Side-chain replacements in a minibinder against an Okeania S1 peptidase

Target, peptidase S1 from Okeania (possibly a single domain): MGNPKAKDKESKAVLLLALTIFFALLVKDRPALSQKSQLTPIFENVSISPDSSEKKTIVRGLSGGPVSATEQAGRETTTTGPCVGFVDREPDHTLELTGFFQSLTLEVKSSENTTLVVRGPGGSWCNDDFDGKNPGITGQWLSGIYEIWVGSYQRNKYYPYAIEITQEP

Starting binder, 74 residues: MAEEEIDKMSEGKLKALEEIIEAFLKDAEENGISSDEEKAKVLDKYFFGFDDPESLEAFRLLIEYYDELLKRKR

Computed backbone of the complex, before any changes:
């Protein structure tokens, strides 16, 4: 049911289980019924289609945790950058990509320096300096389920962030 | 929903979230900010990237998290 260049901004075109009353309130999906208004909980999970008319999706959370990014990623460096900092044990977000994306960018925005770890089809990707200070990962993305962690450079420091997930045509 | 997401966070992150929410609420009170809409406008000091429509929804969701955190202390 069912949107990266650093300066590309999205326009305004920016939404069971089979059970009962609780899930009937959720029926609806891709962006529609709902009125379950756009949620911005910490650790929001999202599903994005390459066919979506929305080109930017935003999720929010707190960086940090007790696990080193190297341990969480399983390696010290990746093709997109080094795995540094400290993250939570559980992923901060799960991103489902329902198809292939020719160009998708994840960019973390925060008032503090943060780091990024992604695991999914094809392995792990890390970055801590995509556009000067904030981490990001851009490129071609296979369909599948990706787990995302946002880290802090210091253990026991936790900073609010937003991830802008932007697809290019 | 708030309950499920809180279950996934480390103890240190939960404490930080509570402290951030409490600092935000205290700052709003000290500056005489009483309406939810006005509180939402100051929220970006504590959480990055809000604008007016999104800030009100974000404020309401943060209060749901705060209420759940307080329930767990009882």

The site combines a nonpolar stretch at target Pro41, Ile42 and Phe43, strands bearing Arg60, Leu62 and Pro160, and an acidic pair, Asp88 and Asp92. The starting binder's second helix forms salt bridges to that pair through Lys13, its loop at residues 47 to 50 lies across the strands, and its fourth helix meets target residues 40 to 42. All structures and binding changes come from a prediction model, not from measurement. Each mutant is built on, and compared with, the best design so far, called the incumbent.

The L62F mutant is predicted to bind much more strongly than the starting design. In the binder's fourth helix, Leu62 has no stable contact, whereas Phe62 rests against target Pro41 and Ile42. The larger aromatic ring probably covers nonpolar surface that leucine misses. The pose shifts, adding contacts from binder Phe48 to target Pro160 and Tyr161. This mutant becomes the incumbent.

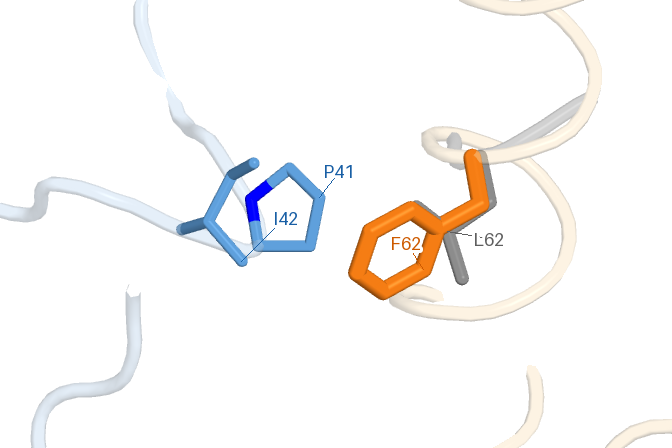
L62F near target Pro41 and Ile42, with the old binder overlaid on the new pose, the old side chain gray, the new one orange and target residues blue. In every panel, a dashed line is a polar contact in that particular model; some don't hold up in repeat predictions, and the text doesn't count them.

In the I20T mutant, the predicted interaction is greatly weakened. Ile20, in the binder's second helix, lies against target Pro160; threonine loses that contact, and the pose shifts. A shorter, more polar side chain apparently cannot cover the proline ring. Ile20 stays.

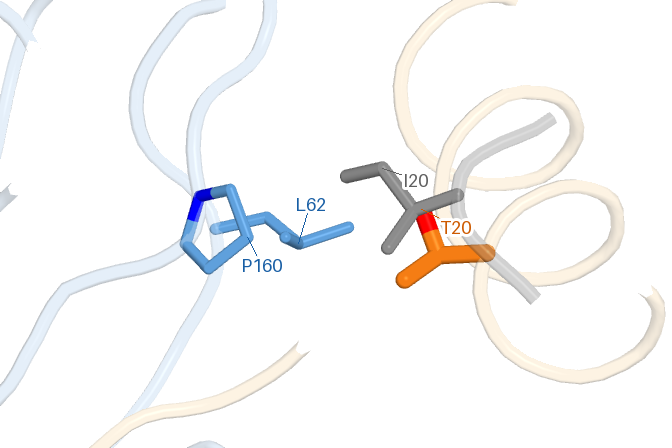
I20T with target Leu62 and Pro160.

Carrying F48I+F50Y+L70K, the binder forms a much stronger predicted interaction than the incumbent. In the binder loop, Ile48 keeps phenylalanine's contacts with target Ser110, Pro160 and Tyr161, and trades Ser111 for Ala162. Tyr50 still lies against target Arg60 but also meets Pro41, hydrogen bonding to its backbone, plausibly through the added hydroxyl. Binder position 70 makes no stable contact with either side chain. Elsewhere, binder Glu54 gains a salt bridge to target Arg60. The individual contributions are unresolved, and all three replacements pass into the new incumbent.

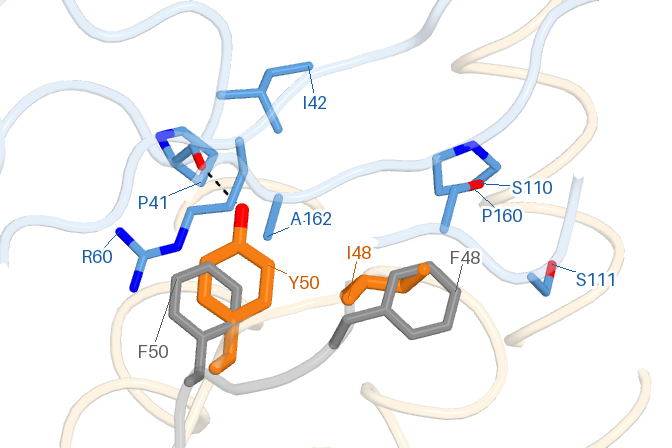
F48I and F50Y among target Pro41, Arg60, Ser110, Pro160 and Ala162.

The I20R+D52P+L61V mutant is expected to bind about as strongly as the incumbent, which is retained. Binder Arg20 preserves the contact with target Pro160, perhaps through its long aliphatic stem, and loop position 52 stays off the interface. In the fourth helix, Leu61 spans target Leu39, Thr40 and Pro41, while the smaller valine reaches only Pro41, at no evident net cost.

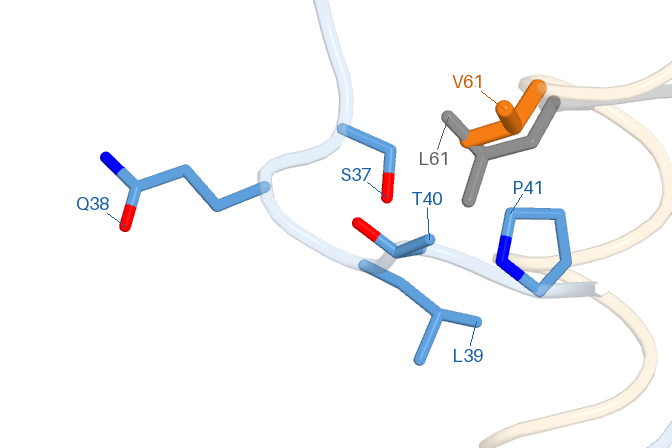
L61V beside target Leu39, Thr40 and Pro41.

In the I20R+E22D+L56I mutant, the modelled interaction is far weaker, and the set is dropped. Binder Arg20 again meets target Pro160, and binder positions 22 and 56 have no stable contacts before or after. However, the pose shifts and the salt bridge from binder Glu54 to target Arg60 disappears. Aspartate and isoleucine favor helices less than the residues they replace, so an indirect structural effect is possible.

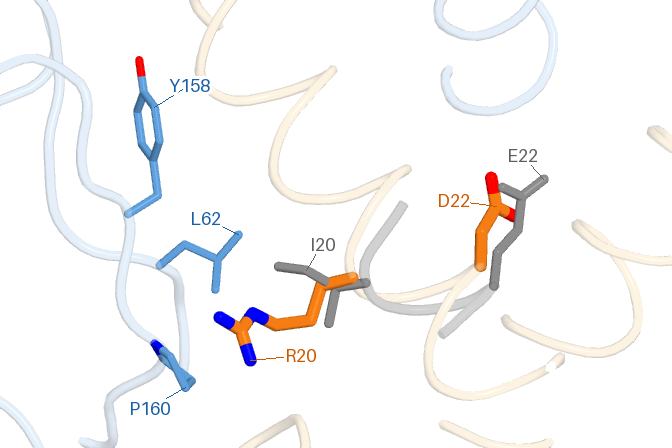
I20R and E22D with target Leu62, Tyr158 and Pro160, the old binder overlaid on the new pose.

With L14Q+L61V+F62M, the binder's predicted interaction is weaker than the incumbent's. Position 14, in its second helix, remains out of contact, and Val61 again reaches only target Pro41. Binder Met62 touches target Pro41 and Ile42 as phenylalanine does, though a flexible chain may cover them less well than a flat ring. No single cause can be assigned, and none of these replacements is kept.

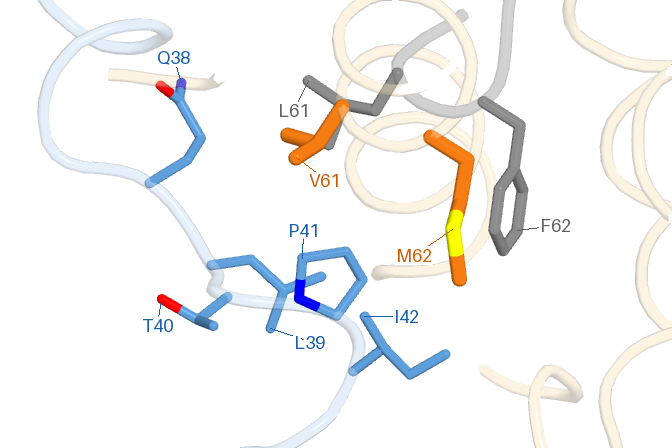
L61V and F62M along target Leu39 to Ile42.

The A40G mutant is predicted to bind far more weakly and is discarded. Neither residue at this position in the binder's third helix has a stable target contact, although binder Ile48 loses target Pro160. The contacts explain little; glycine may loosen the helix preceding the binding loop.

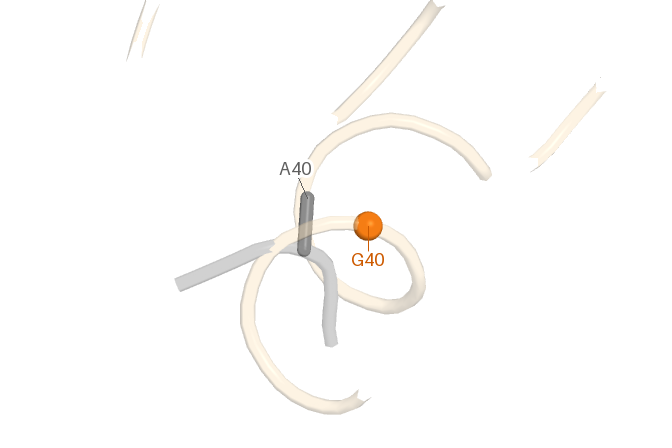
A40G, with no target residue close enough to be drawn.

In the E5V+I20R+E29K mutant, the computed interaction is weakened. In the binder's first helix, Glu5 lies against target Thr40, whereas Val5 meets Phe43 instead, and binder Met1 loses target Leu39. Binder Arg20 keeps target Pro160, and position 29 stays out of contact. A disturbed first helix could contribute, but the replacements are not separated. The incumbent stands.

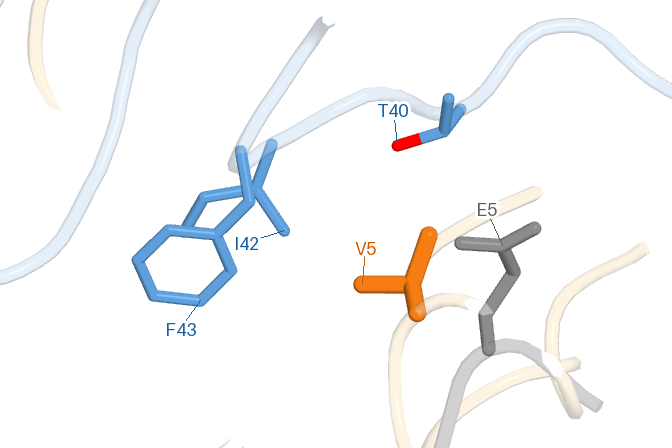
E5V near target Thr40, Ile42 and Phe43.

Carrying L61V alone, the binder roughly matches the incumbent in predicted strength and does not displace it. Valine gives up target Leu39 and Thr40 but holds Pro41, while binder Glu57 picks up Leu39 and hydrogen bonds to its backbone, possibly compensating. This tolerance suggests that the earlier loss with L14Q+L61V+F62M involves the other replacements.

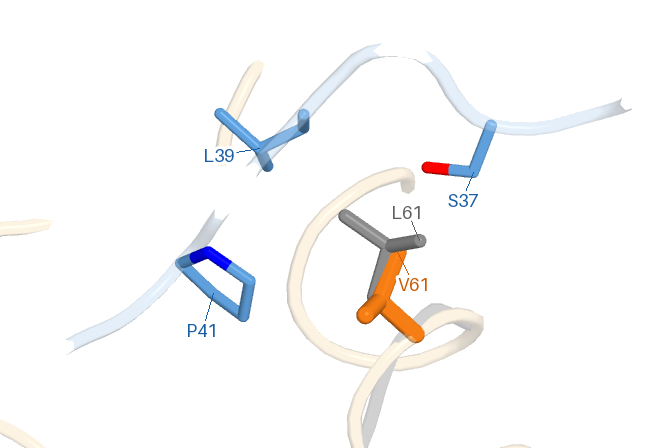
L61V with target Ser37, Leu39 and Pro41, the old binder overlaid on the new pose.

The F47Y+I48Y+F62W mutant is expected to bind much more weakly and is set aside. Binder Tyr47 lies against target Pro160, which Phe47 only grazes, but Tyr48 surrenders isoleucine's hold on target Pro160, Tyr161 and Ala162, merely brushing Lys109 to Ser111. Binder Trp62 keeps target Ile42 and exchanges Pro41 for Pro160. The pose shifts, and binder Gly49 loses its backbone hydrogen bond to target Arg60. Together, the bulkier residues may overcrowd the interface.

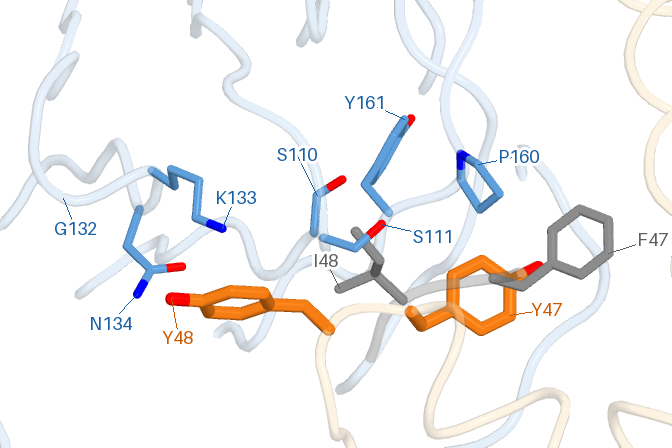
I48Y and F47Y near target Ser110, Ser111, Pro160 and Tyr161, the old binder overlaid on the new pose.

In the I63M mutant, the predicted interaction is essentially preserved. Neither side chain at this fourth-helix position contacts the target stably, and one nonpolar residue seems able to stand in for the other. The incumbent keeps Ile63.

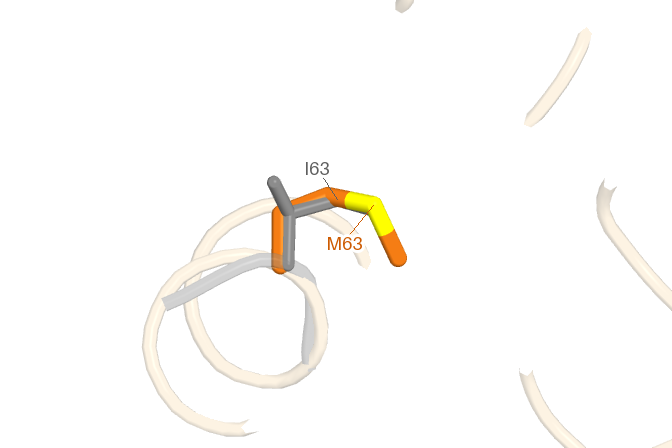
I63M, with no target residue near enough to appear.

With E5L, the binder forms a far weaker modelled interaction than the incumbent. Leucine touches target Thr40 just as glutamate does, so the contacts do not account for the drop. Both nonpolar residues tried here occur in poorer mutants, suggesting a preference for glutamate's charge or polarity. Glu5 is retained.

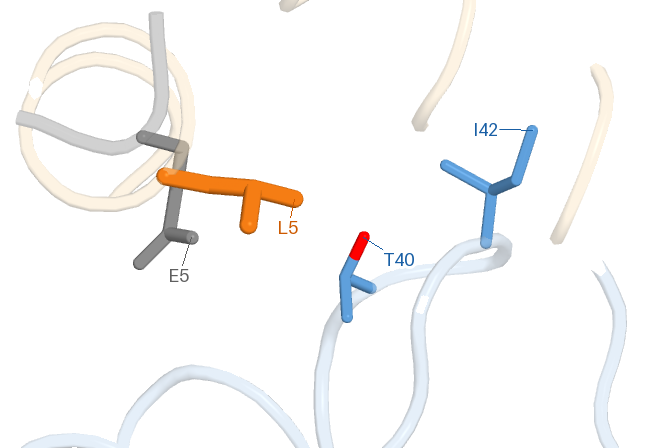
E5L beside target Thr40 and Ile42.

The G49V mutant is predicted to bind much more weakly. Binder Gly49 hydrogen bonds through its backbone to target Arg60, which valine only skims. The pose shifts, and binder Ile48 leaves target Pro160. The loop probably needs glycine's small size or backbone freedom, and Gly49 stays.

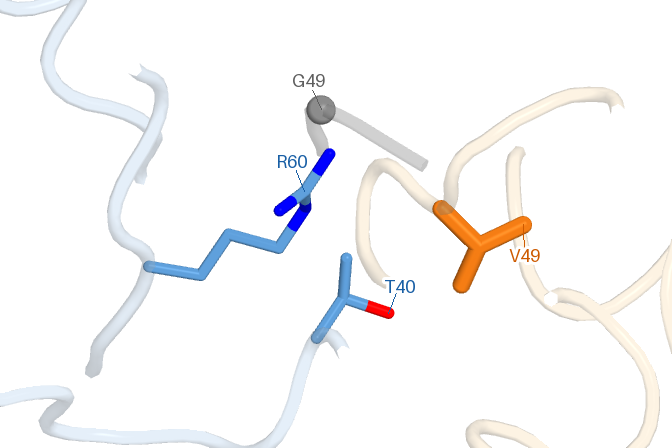
G49V with target Thr40 and Arg60, the old binder overlaid on the new pose.

In the Y46N+F47L+L61I mutant, the computed interaction is greatly weakened, and the binder docks differently. Its Tyr46, in the third helix, and Phe47 only graze the target around Pro160; their replacements make no stable contact. Binder Ile61 meets target Thr40 and Arg60, losing Leu39 and Pro41. The two aromatic rings may support the binding loop, though this is not tested separately. The incumbent is unchanged.

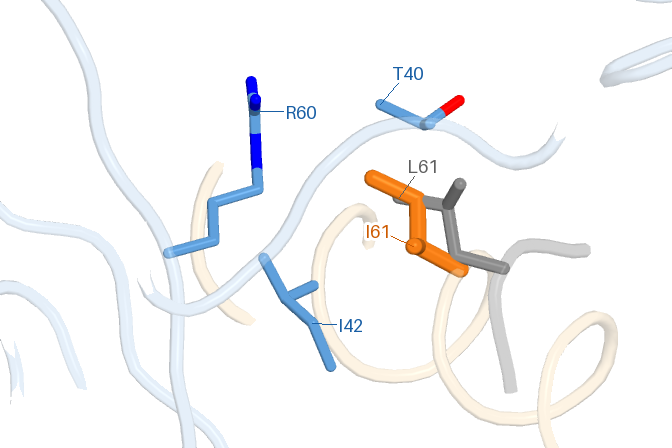
L61I near target Thr40, Ile42 and Arg60, the old binder overlaid on the new pose.

Carrying G12L+I48V+Y50R, the binder is predicted to interact far more weakly than the incumbent. No reliable pose emerges, so new contacts cannot be described. The replacements add bulk to the second helix near target Tyr158, shorten the side chain resting on target Pro160, and put a positive charge where binder Tyr50 meets target Arg60. Any of these could contribute, and none is kept.

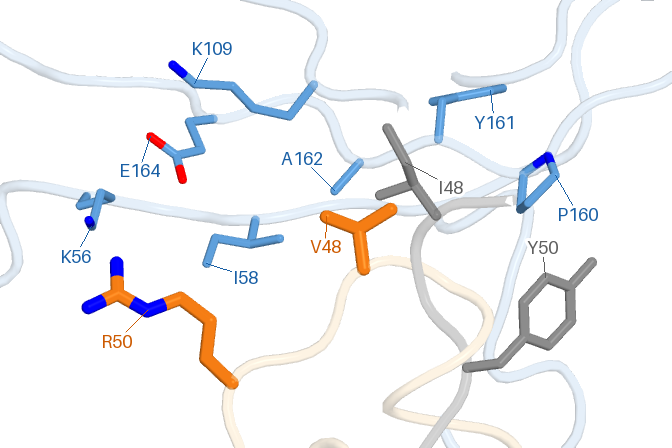
I48V and Y50R with target Ile58, Lys109, Pro160, Tyr161 and Ala162.

The best design overall is F48I+F50Y+L62F+L70K, with a confidently modelled interface and much stronger predicted binding than the start.

Final binder: MAEEEIDKMSEGKLKALEEIIEAFLKDAEENGISSDEEKAKVLDKYFIGYDDPESLEAFRLFIEYYDELKKRKR

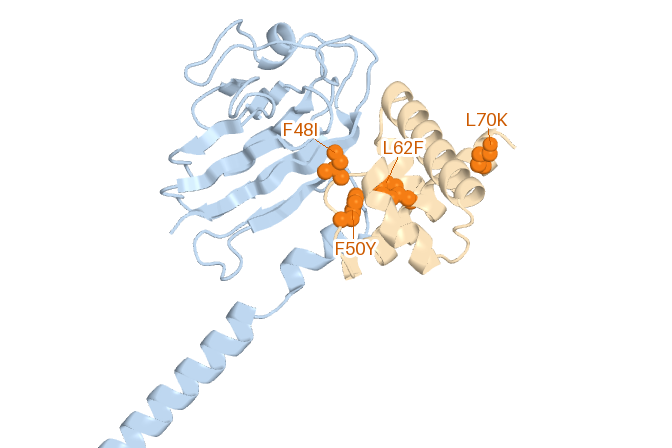
The final complex, with the target pale blue, the binder pale orange and side chains that differ from the start as orange spheres.

The predictions favor a binder that covers two nonpolar patches. At target Pro41 and Ile42, the best-supported choice is phenylalanine at binder position 62, with leucine or valine at 61. At target Pro160, they favor a nonpolar side chain at binder position 20, preferably isoleucine, alongside Ile48. Around target Arg60, the favored arrangement is binder Gly49 for a backbone hydrogen bond, Glu54 for a salt bridge, and Tyr50, which also bonds to the target Pro41 backbone. Binder Lys13 pairs with target Asp88 and Asp92, though it is never varied; the case for Ile48 and Tyr50 rests on combined replacements.

The predictions disfavor threonine at binder position 20, leucine in place of Glu5, valine in place of Gly49, and glycine at helical position 40. Less certainly, they argue against enlarging binder positions 47, 48 and 62 together, or removing the aromatic pair at 46 and 47.